# Mutating a nanobody against a TfoX N-terminal domain

The target is a TfoX N-terminal domain-containing protein from *Actinomycetospora*.

Target sequence: MGAEESFEALATEQLAVPGVTRRSMFGRDTLLVDGHPYAFRDGERVTLKHPAAGELVAAGRGVVPVMGSRAMRGWVAVPLGSSSLSGLAELAAAARGHLAS

Starting nanobody, numbered sequentially along the chain: EVQLVESGGGLVQAGGSLRLSCAASGSISDNNIMGWYRQAPGKQRVVVASILFDGSTDYSNSVKGRFTISRDNAKNTVYLQMNSLKPEDTAVYYCWLWFFDGDDYWGQGTQVTVSS

In silico complex, binder last:
Amino acid sequence: MGAEESFEALATEQLAVPGVTRRSMFGRDTLLVDGHPYAFRDGERVTLKHPAAGELVAAGRGVVPVMGSRAMRGWVAVPLGSSSLSGLAELAAAARGHLAS
Amino acid sequence: EVQLVESGGGLVQAGGSLRLSCAASGSISDNNIMGWYRQAPGKQRVVVASILFDGSTDYSNSVKGRFTISRDNAKNTVYLQMNSLKPEDTAVYYCWLWFFDGDDYWGQGTQVTVSS
């Protein structure tokens, strides 16, 4: 499954959750919960807010993303095409729960 | 922690212009988005425009070409220049500051009323 197809599948699942919306922000396909961005498509990766972002990066499961010229601390960019939908959805749900806290 | 103070709203004739300002005070980290939302009576609050710390901008389709968002990082202030105003732009406009670490803050809102 390609990166675009993977993100589309993720977005469809996430939009079923109350309060989740989707729009383009800064040239990136973006999911928001109650107006807060929590997932950005970044080419072949999805950039997600995650409470264990540093651990995921250290384990080689993703990289530190950038927005404009700045590192996005507390976020991790994970591959779309090589990740399962259920794995991506778990990461996205953690992102939403982290923002809600 | 963080306070947002909005100004610049008011009553204006259709086709006119207004400039909104919002000054942020308190502990402001540099990884943030500032922006403007609006809420018309009986409607949901919706995004109008947003701007990254590096100056990159994003606009809703309904305001593209008419509204311009800008920020002064030295003053932690965001502006919304609203030109070619229409009656459908009538709403309470809210300043919004969001840190990428998840905390957001809202201003009290400033009324913009566009008469036909």

All structures and binding effects here are computed predictions, not measurements.

## W98E/D103S

Problem: The starting nanobody is the first reference. What happens when its CDR3 trades a tryptophan for glutamate and an aspartate for serine?

Solution: The pair is predicted to diminish binding. In the reference, Trp98 rests against the target's Pro37 and Trp75, while Asp103 has no steady partner. Losing that aromatic packing may matter, but the mutant has no reliable pose to inspect.

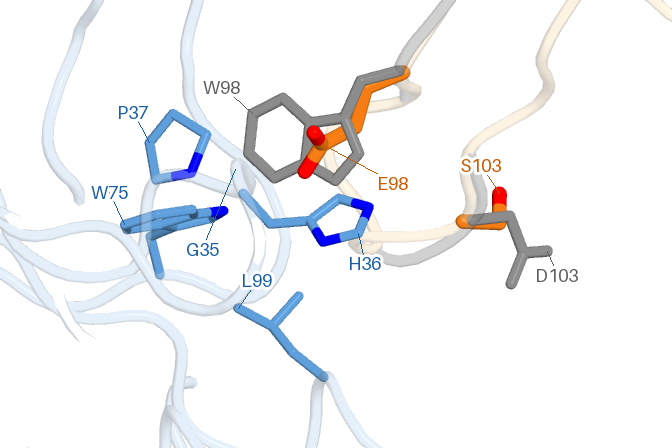
W98E/D103S on the reference pose near target Pro37 and Trp75, with old side chains gray, new ones orange and target residues blue. Dashes in these pictures mark polar contacts in a single prediction; the discussion ignores those that don't recur across predictions.

## D58W

Problem: How does tryptophan fare at CDR2 position 58?

Solution: The calculation disfavors it. Asp58 forms a salt bridge with the target's Arg23, packs against Met25 and Phe26, and hydrogen-bonds to the Phe26 backbone. The mutant's pose is uncertain, but a bulky, neutral ring probably cannot replace those polar interactions.

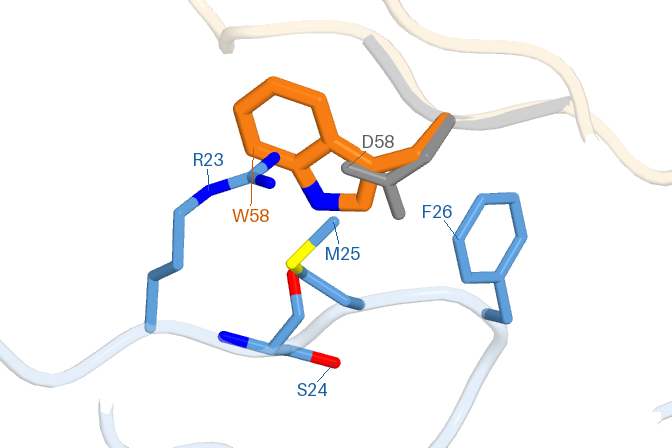
D58W on the reference pose, with target Arg23, Met25 and Phe26.

## S56T/F100H

Problem: What about threonine in CDR2 together with histidine in CDR3?

Solution: This combination is predicted to be deleterious. Ser56 only grazes the target's Phe26, whereas Phe100 packs against Met67 and hydrogen-bonds through its backbone to Trp75. Polar histidine may suit the methionine less well, though the mutant gives no dependable pose and neither mutation is tested alone.

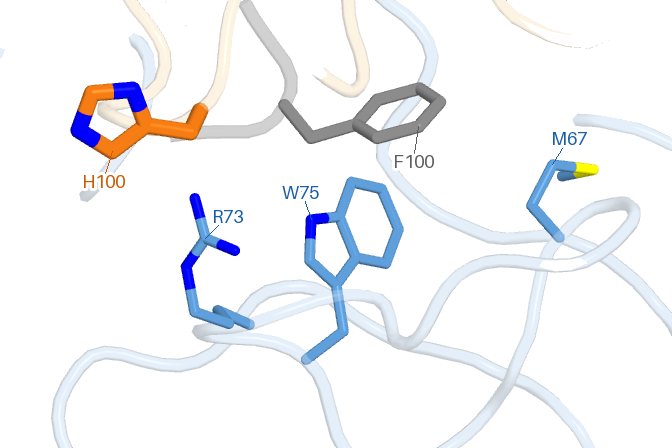
F100H on the reference pose, with target Met67, Arg73 and Trp75.

## D30Y

Problem: Can tyrosine replace the aspartate in CDR1?

Solution: D30Y is predicted to diminish binding. Asp30 pairs with the target's positively charged Arg70, a salt bridge that tyrosine cannot make. Where the ring would settle is unclear.

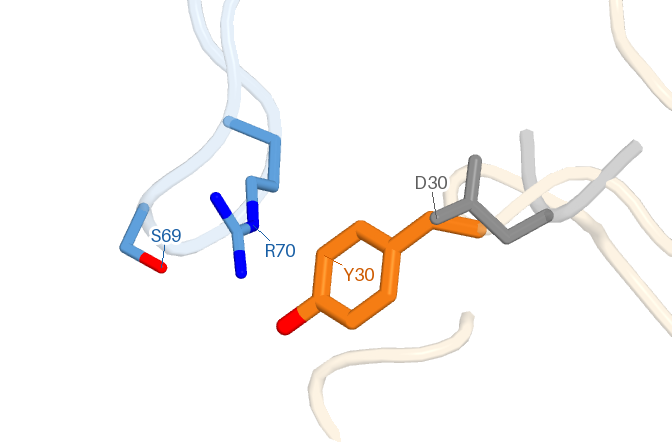
D30Y beside target Ser69 and Arg70.

## S50R/L52Y

Problem: How does CDR2 respond to two larger side chains?

Solution: The mutant is disfavored by the calculation. Ser50 and Leu52 both lie against the target's Phe26, and Leu52 also reaches Met67. Arginine and tyrosine may crowd this hydrophobic patch, although no trustworthy pose confirms it.

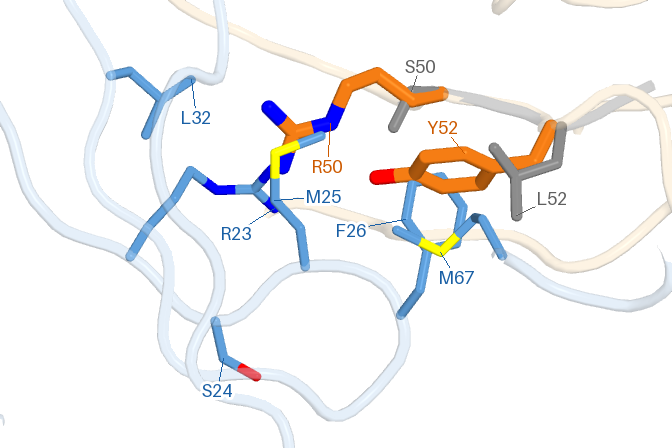
S50R/L52Y on the reference pose, with target Arg23, Phe26 and Met67.

## D30N

Problem: What if Asp30 keeps its shape but loses its charge?

Solution: D30N is predicted to be deleterious. Asparagine can hydrogen-bond but cannot form the salt bridge to the target's Arg70. The pose is unresolved, yet this result and D30Y together suggest that the charge matters in the starting design.

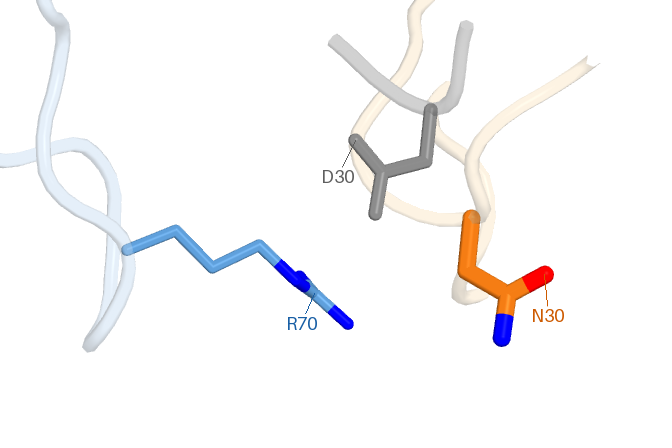
D30N beside target Arg70.

## L52F

Problem: Does phenylalanine suit CDR2 position 52?

Solution: The calculation disfavors the swap, and the mutant has no convincing pose. Leu52 nestles against the target's Phe26 and Met67. Both side chains are hydrophobic, so the ring's size or shape is the likelier difficulty.

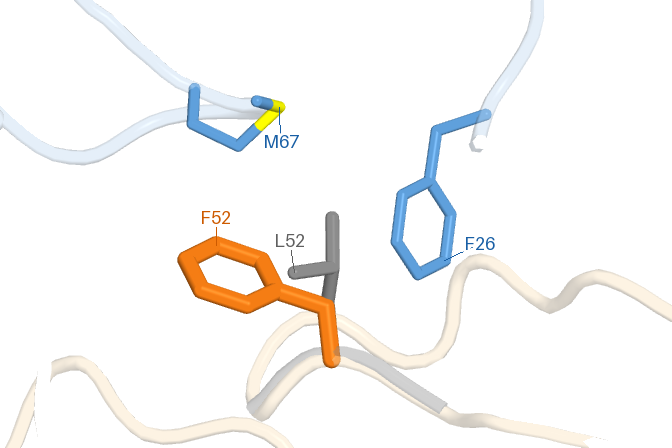
L52F on the reference pose, with target Phe26 and Met67.

## F53L/Y59K/D101M/D104Y

Problem: What comes of changing two residues each in the CDR2 and CDR3 regions?

Solution: The set is predicted to diminish binding. Phe53 and Tyr59 merely brush the target's Arg70 and Arg23, respectively, and Asp101 has no stable contact. Asp104's hydrogen bond to target His36 is the clearest interaction at stake, but with no settled pose, the cause stays open.

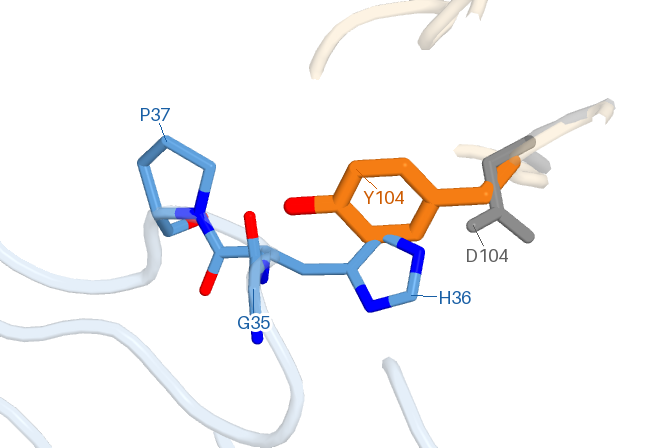
D104Y on the reference pose, with target Gly35, His36 and Pro37.

## W98E/F99G

Problem: How does Glu98 fare with glycine next to it in CDR3?

Solution: This pair is predicted to boost binding and becomes the reference. Position 98 exchanges packing on the target's Pro37 and Trp75 for a salt bridge with Lys49. Phe100 now packs against Trp75 in place of hydrogen-bonding to it, and Asp30 swaps its Arg70 salt bridge for a backbone hydrogen bond.

Neither Phe99 nor Gly99 steadily touches the target. Since W98E is disfavored alongside D103S, context evidently matters: flexible glycine may help the glutamate reach the lysine.

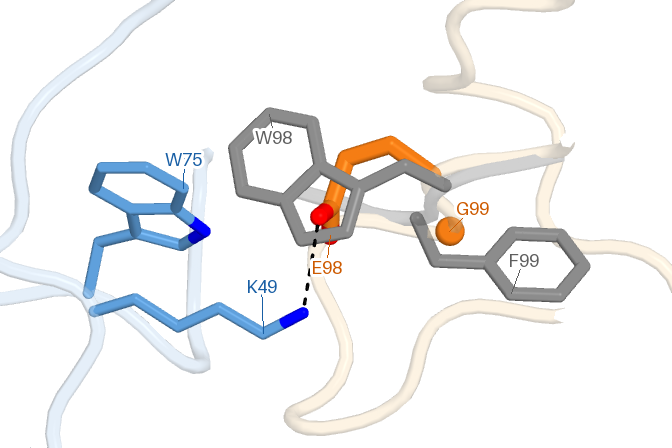
W98E/F99G near target Lys49 and Trp75, with the old binder laid onto the new pose.

## D30E/N31F/L52T/D101Q

Problem: What do these four mutations, spread across all three CDRs, do together?

Solution: They are predicted to be neutral, so the reference stays. Glu30 only skims the target's Arg70. Phe31 makes a backbone hydrogen bond to Arg70 but lacks Asn31's bond to Ala71, while Gln101 remains peripheral. Thr52 preserves the packing on target Phe26 and Met67, suggesting that a compact side chain is enough there.

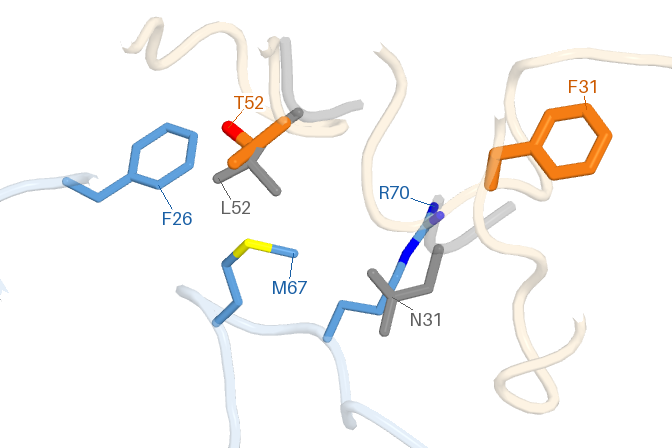
N31F/L52T near target Phe26, Met67 and Arg70, with the old binder laid onto the new pose.

## L52F/F53Y

Problem: How does the current reference take these neighboring CDR2 mutations?

Solution: The calculation disfavors them. Phe52 still meets the target's Phe26 and Met67, but Tyr53 loses Phe53's packing on Arg70. The binder's Asp30 and Asn31 also lose hydrogen bonds to target Arg70 and Ala71. The extra bulk may disturb this edge of the interface.

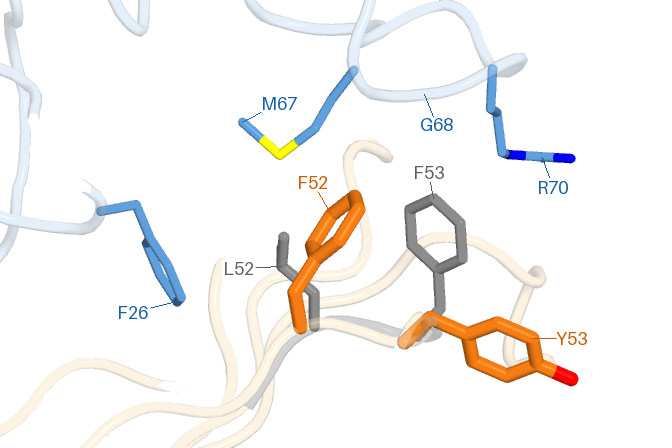
L52F/F53Y with target Phe26, Met67 and Arg70.

## S56Y

Problem: What does a large aromatic do at CDR2 position 56?

Solution: S56Y is predicted to be neutral and is not kept. Where serine grazes the target's Phe26, tyrosine leans on Arg23, and the pose shifts. The binder's Asn31 leaves target Arg70 for Phe26 and Met67, so gains and losses may cancel.

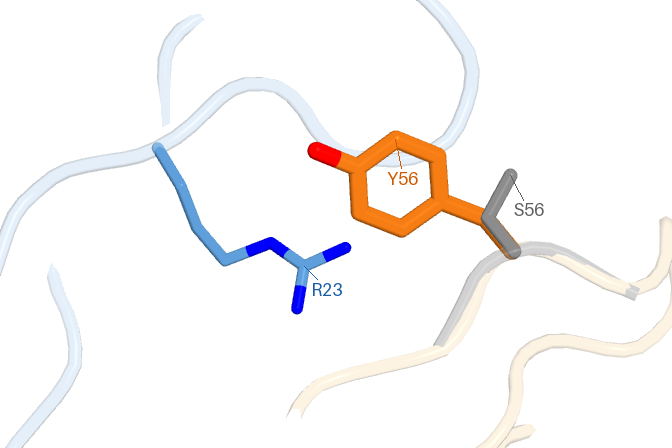
S56Y beside target Arg23, with the old binder laid onto the new pose.

## N32M/I33M/D103S/D104L

Problem: What follows from placing two methionines in CDR1 and removing two CDR3 charges?

Solution: The mutant is predicted to boost binding greatly and becomes the reference. Asn32 has no steady partner, but Met32 packs against the target's Met67, Met72 and Trp75, a nonpolar cluster suited to its flexible side chain. Position 33 moves from target Phe26 to Pro37.

Leu104 replaces a hydrogen bond to target His36 with packing, and the binder's Trp96 and Glu98 also engage that histidine. Position 103 still only brushes target Lys49, while Asp30 and Asn31 lose hydrogen bonds to Arg70. Better hydrophobic coverage plausibly explains the gain, though no single mutation can take the credit.

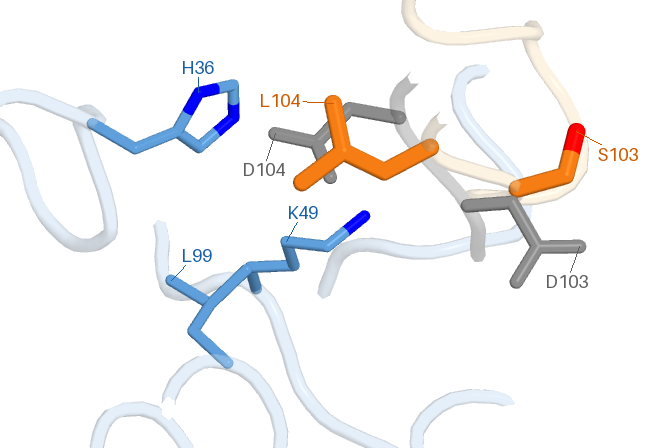
D103S/D104L with target His36, Lys49 and Leu99.

## M34A

Problem: What happens when CDR1 position 34 shrinks to alanine?

Solution: M34A is predicted to be beneficial and joins the reference. Neither side chain makes steady contact with the target, and Glu98 loses some packing on target Trp75. The contacts do not explain the improvement.

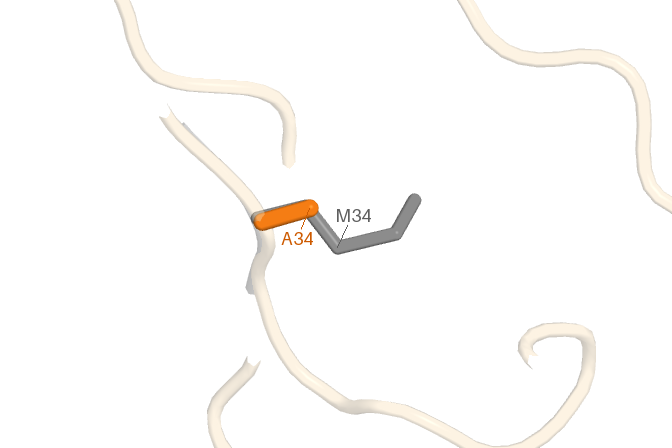
M34A, with no target residue close enough to draw.

## D30S/W96R

Problem: How do serine in CDR1 and arginine in CDR3 fare together?

Solution: They are predicted to be strongly deleterious. In this reference, Asp30 again forms a salt bridge with the target's Arg70, and Trp96 packs against His36. Serine removes the charge pairing, and arginine may put a positive charge uncomfortably near target Lys49. No reliable pose emerges, and the two effects cannot be separated.

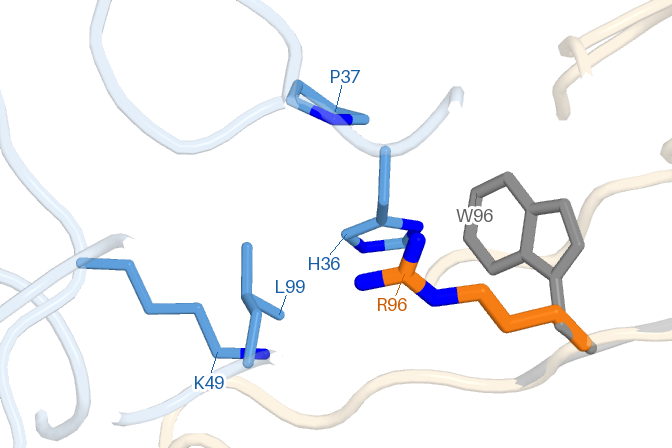
W96R on the reference pose, with target His36, Pro37 and Lys49.

## G102A

Problem: What does one added methyl group do at CDR3 position 102?

Solution: G102A is predicted to diminish binding. Alanine keeps glycine's backbone hydrogen bond to the target's Lys49 and adds packing on Lys49 and Gly74. However, Glu98 loses its own packing on Lys49 and its hydrogen bond to target Trp75. The methyl may nudge the loop out of its preferred arrangement.

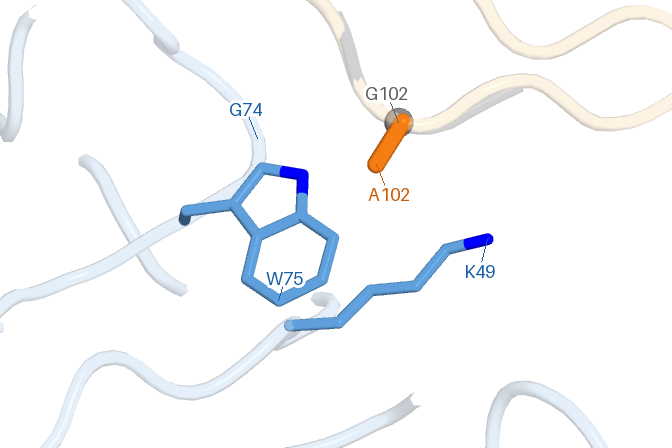
G102A with target Lys49, Gly74 and Trp75.

## What this target wants from a binder

The best design carries N32M/I33M/M34A/W98E/F99G/D103S/D104L. The calculation strongly favors it over the starting nanobody and models its interface with confidence.

Final sequence: EVQLVESGGGLVQAGGSLRLSCAASGSISDNMMAGWYRQAPGKQRVVVASILFDGSTDYSNSVKGRFTISRDNAKNTVYLQMNSLKPEDTAVYYCWLEGFDGSLYWGQGTQVTVSS

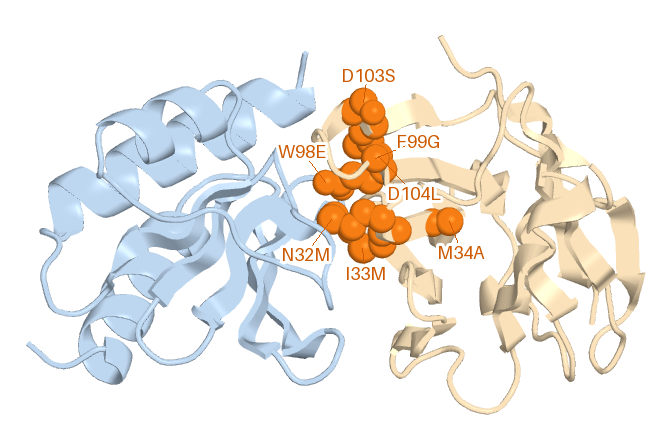
The final complex, with the target pale blue, the binder pale orange and mutated side chains as orange spheres.

The predictions favor acidic binder residues facing the target's basic ones: Asp30 with Arg70, Asp58 with Arg23, and Glu98 with Lys49. Glu98 also hydrogen-bonds to target His36 and Trp75, and is favored only in designs containing Gly99.

They also favor well-fitted nonpolar side chains. The binder's Met32 and Phe100 cover target Met67 and Met72, Leu52 meets Phe26 and Met67, Phe53 rests on Arg70, and Trp96 and Leu104 pack against His36. Framework residues Tyr37, Arg45 and Val47 add contacts along target Asp34 to His36.

Small residues are preferred at binder positions 34 (alanine) and 102 (glycine). The calculations argue against neutralizing Asp30, or putting an aromatic ring at 52 or tryptophan at 58. Arginine at 50 or 96 and histidine at 100 also look risky, though each is tested only alongside another mutation.